# Fitting a minibinder to a ketopantoate reductase family protein

A tryptophan projects from a target helix beside a beta strand, offering a broad aromatic face next to backbone groups that can form hydrogen bonds. It marks the binding site on a ketopantoate reductase family protein from Bacteroidaceae, paired here with a 66-residue minibinder. Every structure and every effect on binding below comes from computation rather than experiment.

Target sequence: MKILIYGAGVVGCTYGWQLSKAGCDVTVLVRNGQKEFVQKNGIHIICSDFREKVRKDTDIIFKPTVIDELSSNNDFEYIIVSTNKLQLSTILPSLSKSAGKANVVFFQNNWDVFTEIDKYLKPEQYFLLSPLWSEVEKKIKAYIVPFQV

Starting binder sequence: DDDDDLDFEFEVEFDEDSDMDEEEKEEFKDDMRENHPLLQYLGKLSRGNPGFIVYKKKKMFFLKFR

Predicted starting complex, target first:
């Protein structure tokens, strides 16, 4: 299954890493100018997992396929977007033009965003997902080490 | 005998106020199972999470994992 992670955010890259471990073909879209750095160094993920009685810590380098440009003729099955509400309106115009036939998956806690997404994407082309319980958000702390310039 | 033996299945559960009849609900569930294999992987990623509230095709539903 070919998956694009839209941006190198903490939530998106954590999902991308887990999907890669499950056998998916994961690509990460980064900002223009970051491609060479991320290709060379990978994405450093530090994750503390409190979901079980025993704390579990992970410190890894995730090395997915990296792109800095998305073409509308792409072959991704899914595009995962985990930007915050404020950034979503900024990316939607470009995303709608470049998504192609991919299903777009938005991870959001603010349900009112579907009215904005509907301006750009057809209902059949996207999911809006929210975890049922906020305790999951409090029990998993993930952190990407900032890139040095 | 493993924790991975078929625990990746998901259930689609609709609100009691849904405007769909039982045939429409079954068609929607079949569409999700047949056309959206990503939903199975969300169970793996969400260990300890009971599921998601989902908006798709102007419908809200609960995605639950077993």
């Amino acid at each position: 299954m070919k998956i694009l992670i839209y941006g190198a955010g903490v939530v998106g890259c954590t999902y991308g890493w887990q999907l890669s471990k499950a056998g998916c073909d994961v690509t990460v879209l980064v900002r223009n100018g970051q491609k060479e750095f991320v290709q060379k160094n990978g994405i450093h993920i530090i994750c503390s997992d409190f979901r079980e009685k025993v704390r579990k810590d992970t410190d890894i380098i995730f090395k997915p396929t990296v792109i800095d440009e998305l073409s509308s003729n792409n072959d991704f099955e899914y595009i995962i977007v985990s930007t915050n509400k404020l950034q979503l309106s900024t990316i939607l115009p470009s995303l709608s033009k470049s998504a192609g036939k991919a299903n777009v998956v938005f991870f959001q806690n603010n349900w009112d965003v579907f009215t904005e997404i509907d301006k750009y994407l057809k209902p059949e082309q996207y999911f809006l997902l929210s975890p049922l319980w906020s305790e999951v958000e409090k029990k998993i702390k993930a952190y990407i080490v900032p890139f040095q310039v | 005998d493993d924790d991975d033996d078929l625990d990746f299945e998901f259930e689609v559960e609709f609100d009691e106020d849904s405007d769909m009849d039982e045939e429409e609900k079954e068609e929607f569930k079949d569409d999700m199972r047949e056309n959206h294999p990503l939903l199975q992987y969300l169970g793996k990623l969400s260990r300890g999470n009971p599921g998601f509230i989902v908006y798709k095709k102007k419908k809200m539903f609960f995605l639950k994992f077993r």

In the starting model, the binder's second helix lays Leu38, Tyr41 and Leu45 on a largely nonpolar surface around target Leu19. Its second strand, Phe52 to Lys56, pairs with the backbone of target Leu128 and Ser130, next to that tryptophan, Trp111. All mutations are in the binder, and each variant is built from and compared with the current lead, the best design so far.

## The second helix and its flanking loops

The first variant combines Tyr41 to Gly, Arg47 to Ala and Gly51 to Ser. Tyr41 rests on target Met1, Leu19, Ala22 and Cys24. Arg47 makes a backbone hydrogen bond with target Arg51, although their charges repel, and Gly51 pairs with the backbone of target Leu132. The variant ranks far worse and cannot be placed reliably on the target. Glycine at 41 probably costs both packing and helix stability, but the three effects cannot be separated.

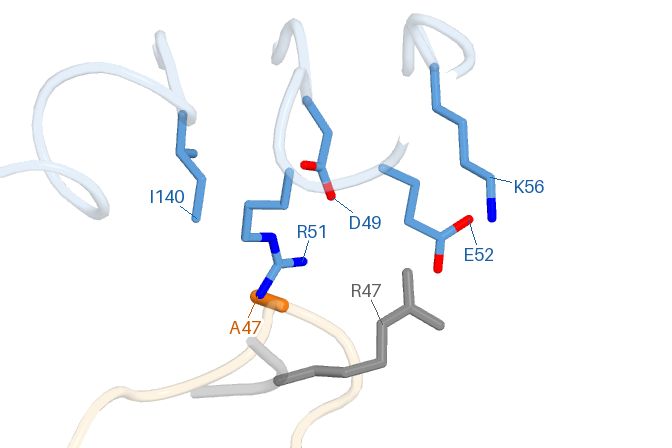
Arg47 to Ala is overlaid on the earlier pose near target Arg51 and Lys56, with the old side chain gray, the new one orange and target residues blue. The close-ups each come from a single predicted structure, whose polar contacts are dashed; the description keeps to bonds found in a majority of the models.

Leu38 to Phe enlarges a side chain lying against target Met1, Leu19 and Tyr78. The mutation is predicted to be tolerated, with essentially no change in rank, and is not kept. The ring additionally reaches target Ile3 and Ile80, but binder Met32 and Pro37 each give up some packing, which may cancel the gain.

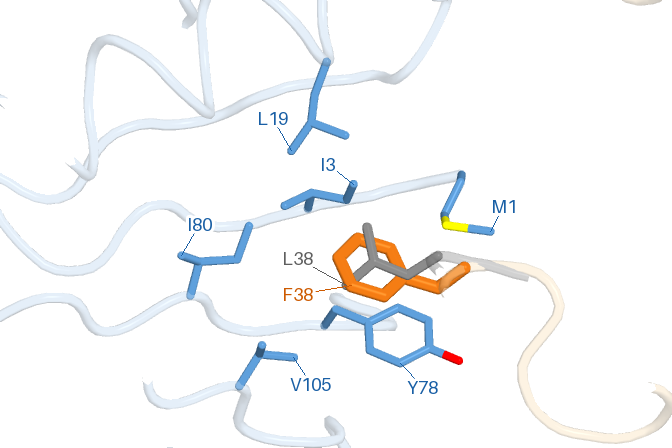
Leu38 to Phe is shown among target Met1, Ile3, Leu19, Tyr78 and Ile80.

The next variant pairs Leu38 to Met, in the same hollow, with Asn35 to Gln, at a first-helix position that only grazes target Tyr78. The modelled interface deteriorates sharply, leaving no dependable pose. Both replacements are more flexible and may be harder to hold in place, though no contacts are available to check this.

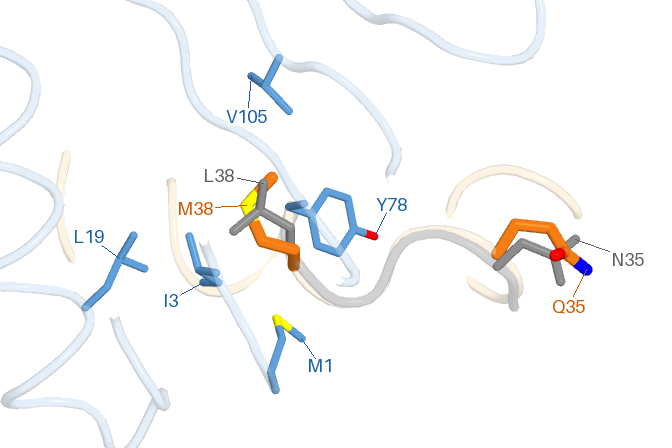
Leu38 to Met and Asn35 to Gln appear with target Met1, Leu19 and Tyr78.

## The paired strand and the helix beside it

Phe52 to Ile alters the start of the binder's second strand, where the ring meets target Phe107, Leu129, Ser130 and Pro131. This variant ranks worse, and its placement is uncertain. Isoleucine is also hydrophobic, so the site probably depends on the reach or flat shape of the ring.

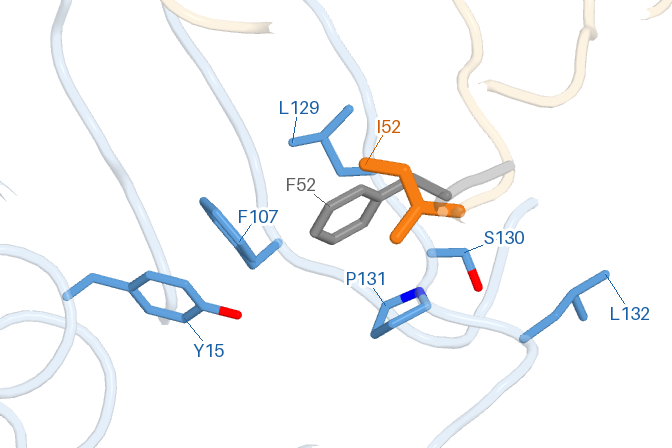
Phe52 to Ile is shown beside target Phe107, Leu129 and Pro131.

Leu38 to Lys, Lys44 to Glu and Leu45 to Ile all fall in the second helix. Leu38 occupies its hollow by target Leu19, Lys44 has no consistent partner, and Leu45 touches target Tyr15, Gln18 and Leu19. The combination is predicted to be severely damaging and yields no trustworthy pose. Burying a charge at position 38 is a plausible cause, although this variant does not isolate it.

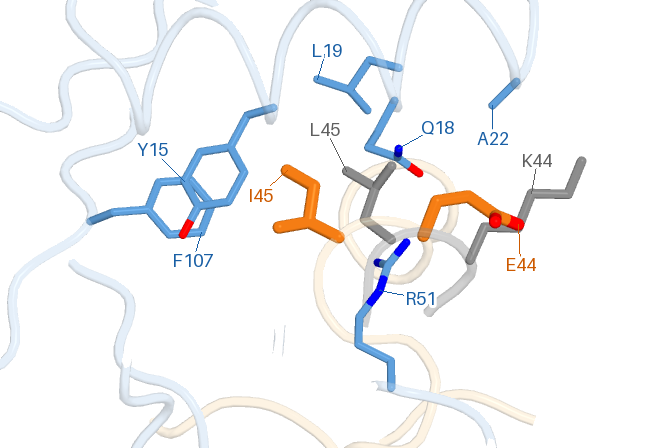
Leu45 to Ile and Lys44 to Glu appear with target Tyr15, Gln18 and Leu19.

Lys56 to Leu replaces a strand residue that hydrogen bonds to the backbone of target Glu124 and leans on target Phe127. The variant ranks worse, so the starting design remains the current lead. Its new contacts cannot be assigned, but a leucine side chain cannot form a hydrogen bond, which may account for the loss.

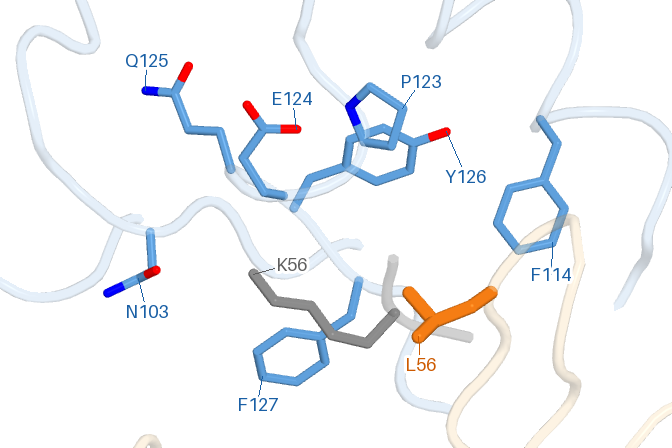
Lys56 to Leu is shown near target Glu124, Tyr126 and Phe127.

Lys56 to His exchanges the same lysine, with the same partners, for a polar ring. The modelled interface improves, and this variant becomes the current lead. His56 lies against target Glu124 and Phe127 and hydrogen bonds to the backbone of target Tyr126. Taken with the leucine result, this suggests that the position rewards packing combined with a polar link to the backbone.

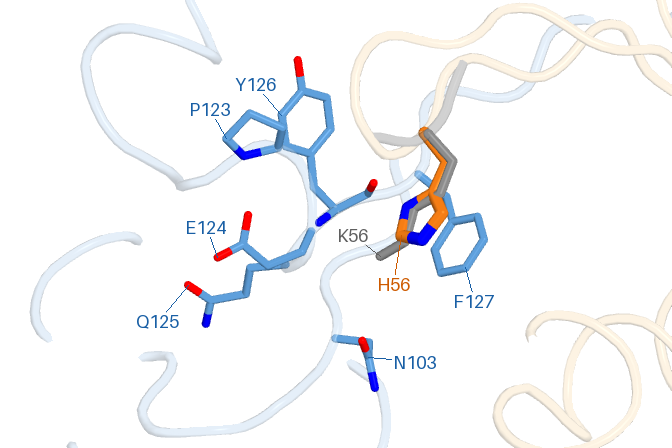
Lys56 to His is shown near target Glu124, Tyr126 and Phe127.

Leu45 to Ile now comes alone, at a residue that touches target Gln18 and Leu19 in the current lead. It ranks better and is carried forward. Ile45 retains both partners and adds target Tyr15, although binder Tyr41 loses touch with target Leu19. Branching nearer the backbone seems to suit this surface, and the earlier triple variant more likely suffered from its other mutations.

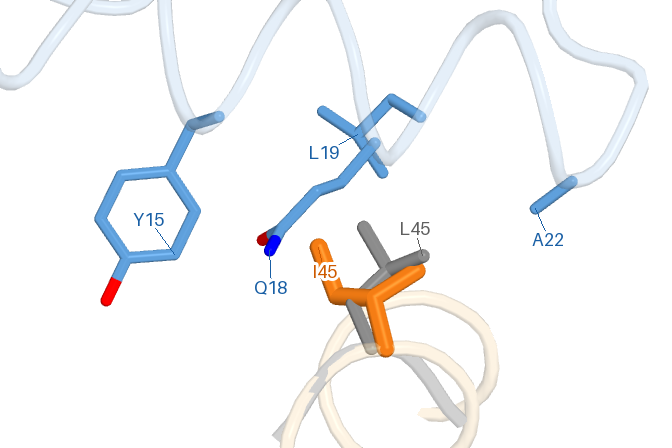
Leu45 to Ile is drawn against target Tyr15, Gln18, Leu19 and Ala22.

## Around target Tyr78, Phe127 and Leu129

His36 to Ala is combined with Leu38 to Phe. His36, in the loop before the second helix, hydrogen bonds to target Tyr78 and touches target Phe127, while Leu38 still meets target Met1, Leu19 and Tyr78. The pair is predicted to be damaging. Phe38 trades target Leu19 for Ile3, Ile80 and Val105, and Ala36 makes no lasting contact. Because Phe38 alone is tolerated in the starting design, removing the histidine is the likelier cause.

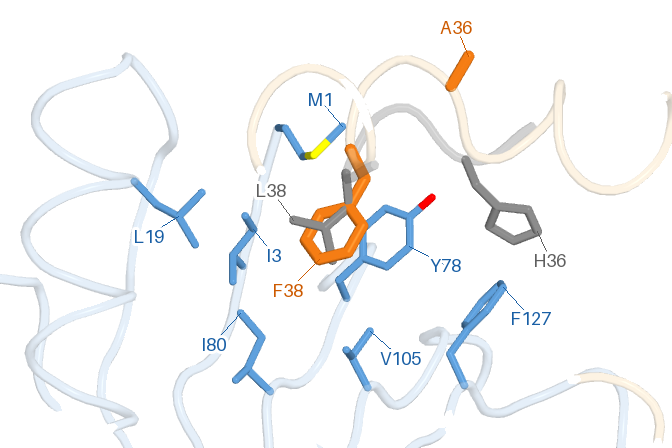
Leu38 to Phe and His36 to Ala appear with target Ile3, Tyr78, Ile80 and Phe127.

His36 to Tyr changes that histidine again, together with Val54 to Thr at a strand position resting on target Leu129. The variant ranks better, and both mutations enter the current lead. Tyr36 gives up the bond to target Tyr78 but contacts target Asn103 and Phe127. Thr54 stays on target Leu129, and binder Leu39 gains contact with target Phe127. A ring at 36 may matter more than the hydrogen bond, though either mutation could supply the benefit.

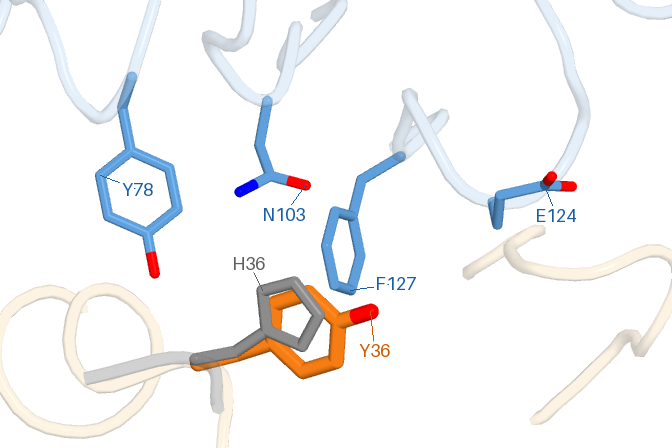
His36 to Tyr is shown with target Tyr78, Asn103 and Phe127.

Thr54 to Ile puts a larger, wholly nonpolar side chain at the contact with target Leu129. The modelled interface deteriorates. Ile54 keeps that contact and binder Tyr55 regains packing with target Leu128, but binder Met32 and Leu39 both leave target Phe127. The extra bulk, relative to valine or threonine, may disturb this neighbouring cluster.

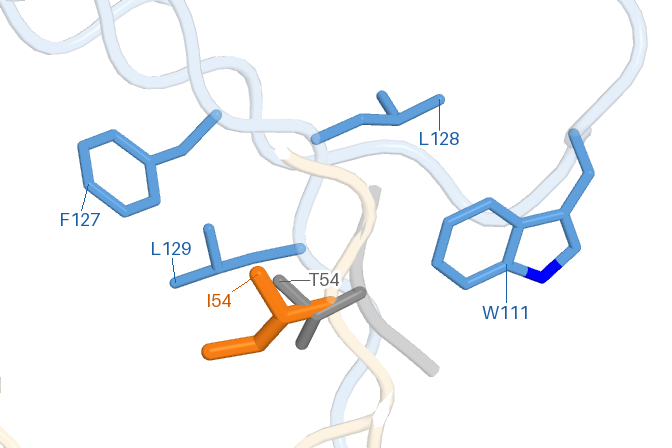
Thr54 to Ile is drawn beside target Phe127, Leu128 and Leu129.

## The strand, its loops and target Trp111

Gly48 to Pro, Phe52 to Glu and Lys58 to Arg come together. Gly48 brushes target Arg51 and Val136, Phe52 sits among target Phe107, Leu129 and Pro131, and Lys58 touches target Pro123. The variant ranks far worse, with no well-defined pose. A carboxylate probably suits the nonpolar site at 52 poorly, and proline may also strain the preceding loop.

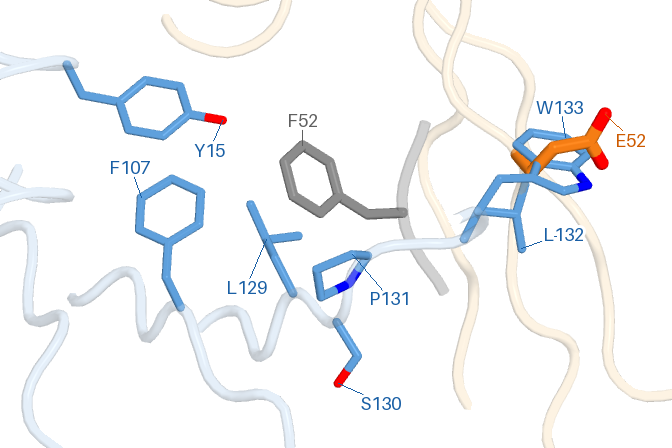
Phe52 to Glu is overlaid on the earlier pose near target Phe107, Leu129 and Pro131.

Another variant combines Leu38 to Phe, Tyr55 to Trp and Lys58 to Gly. Leu38 lies on target Met1, Leu19 and Tyr78, and Lys58 on target Pro123. Tyr55 contacts target Trp111, Phe114 and Tyr126 and hydrogen bonds to target Asp118. The set is predicted to be advantageous, and all three mutations are carried forward.

Trp55 keeps the aromatic partners, adds packing against target Leu128 and hydrogen bonds to target Tyr126 instead of Asp118. Phe38 extends to target Ile3, Ile80 and Val105, while Gly58 hardly reaches target Pro123. Fuller packing by the larger rings is a reasonable explanation, but no single mutation can be credited.

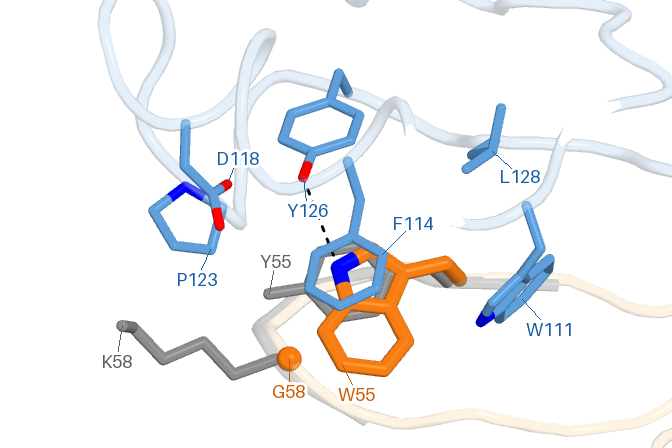
Tyr55 to Trp and Lys58 to Gly appear with target Trp111, Phe114, Pro123 and Tyr126.

Ile53 to Glu, Thr54 to Ile and Met60 to Phe follow. Ile53 bridges target Trp111 and Leu132, Thr54 touches target Leu129, and Met60, on the third strand, also meets target Trp111. The modelled interface deteriorates greatly. Glu53 keeps its backbone bond to target Ser130 but loses Leu132, Ile54 adds target Phe127, and Phe60 stays on target Trp111. Binder residues 36 to 38 also shed contacts. Charge on a nonpolar patch may compound the cost already seen for Ile54.

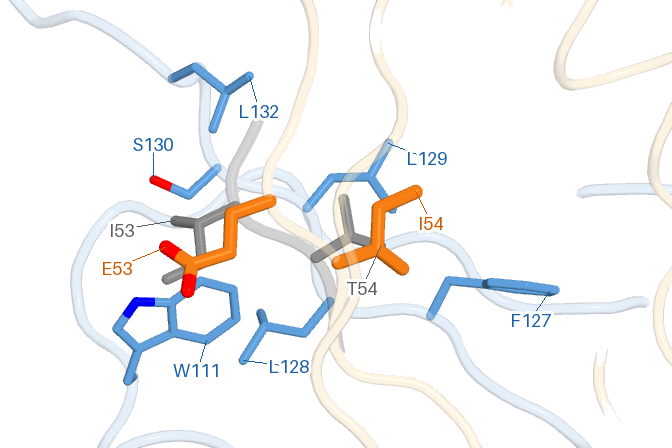
Ile53 to Glu and Thr54 to Ile appear with target Trp111, Phe127, Leu129 and Leu132.

Asn49 to Asp adds a negative charge to a loop residue in only glancing contact with target Tyr15 and Arg51. It ranks far worse. Asp49 skims target Arg51 and Lys139, while farther away binder Tyr36 and Leu39 lose target Phe127, and binder Asn35 gains it. The local contacts do not explain so large an effect.

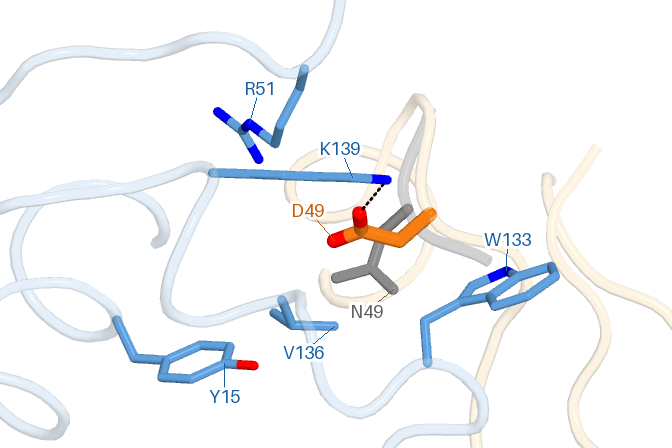
Asn49 to Asp is shown near target Tyr15, Arg51 and Lys139.

Val12 to Leu, Trp55 to Tyr and Met60 to Phe involve three binder strands. Val12 has no regular target partner, Trp55 sits among target Trp111, Phe114 and Tyr126, and Met60 touches target Trp111. The rank is about unchanged, and the current lead stands. Tyr55 recovers the bond to target Asp118 but leaves Trp111, Phe60 covers target Trp111 and Phe114, and Leu12 remains unengaged. The new ring at 60 may compensate for the smaller one at 55.

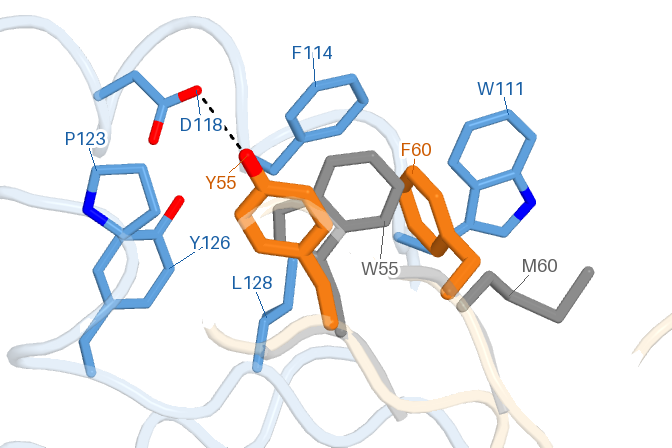
Trp55 to Tyr and Met60 to Phe appear with target Trp111, Phe114 and Asp118.

Phe52 to Leu, Ile53 to Glu and Trp55 to Tyr all lie on the paired strand, where the old residues reach target Phe107, Leu132 and Tyr126, respectively, among other partners. The combination is predicted to be damaging. Leu52 no longer meets target Phe107 or Ser130, and both Glu53 and the backbone of binder Gly51 lose target Leu132. Tyr55 preserves the packing, though not the bond to target Tyr126, so positions 52 and 53 seem the likelier sources of the loss.

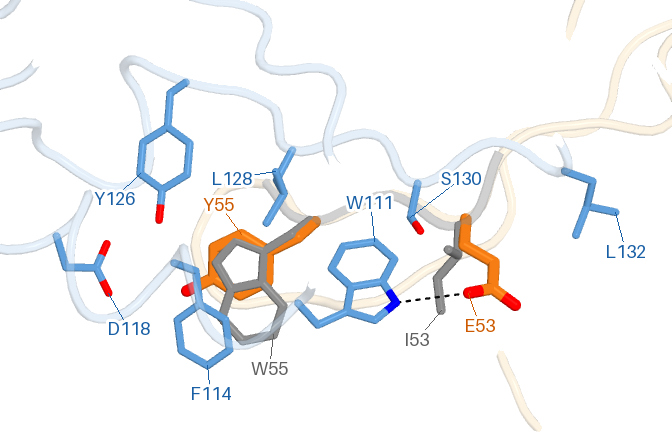
Trp55 to Tyr and Ile53 to Glu appear with target Trp111, Tyr126 and Leu132.

## The whole interface

The best design carries His36 to Tyr, Leu38 to Phe, Leu45 to Ile, Val54 to Thr, Tyr55 to Trp, Lys56 to His and Lys58 to Gly. It ranks far better than the starting design, and its interface is predicted with confidence.

Final binder sequence: DDDDDLDFEFEVEFDEDSDMDEEEKEEFKDDMRENYPFLQYLGKISRGNPGFITWHKGKMFFLKFR

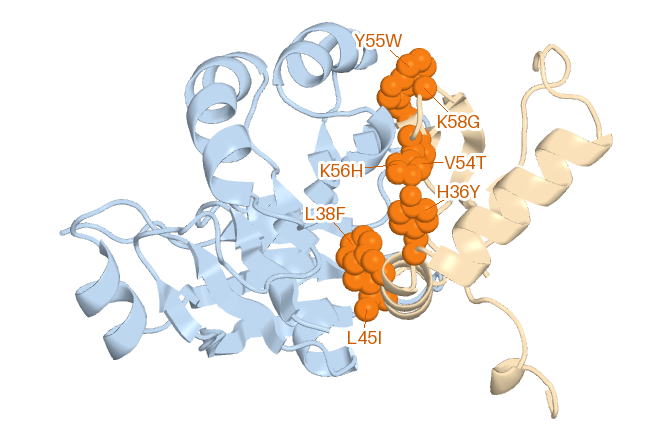
The final complex shows the target in pale blue and the binder in pale orange, with side chains that differ from the start as orange spheres.

The predictions favor a binder that pairs a strand with the backbone of target Leu128, Ser130 and Leu132 and covers the nonpolar surfaces on both sides. Along that strand, they favor phenylalanine at 52, a hydrophobic residue such as isoleucine at 53, a compact one such as threonine at 54, and an aromatic ring at 55 among target Trp111, Phe114 and Tyr126. At 56 they prefer histidine, which both packs and hydrogen bonds.

Around the second helix, they favor a ring at 36 against target Phe127, leucine or phenylalanine at 38, and isoleucine at 45, with Tyr41 retained. Of the adopted mutations, only those at 45 and 56 show a predicted benefit on their own.

The models disfavor aliphatic replacements at 52 and 56, isoleucine at 54 and aspartate at 49. On the weaker evidence of combined mutations, they also argue against charge at 38, 52 or 53, and against stripping the rings from 36 or 41.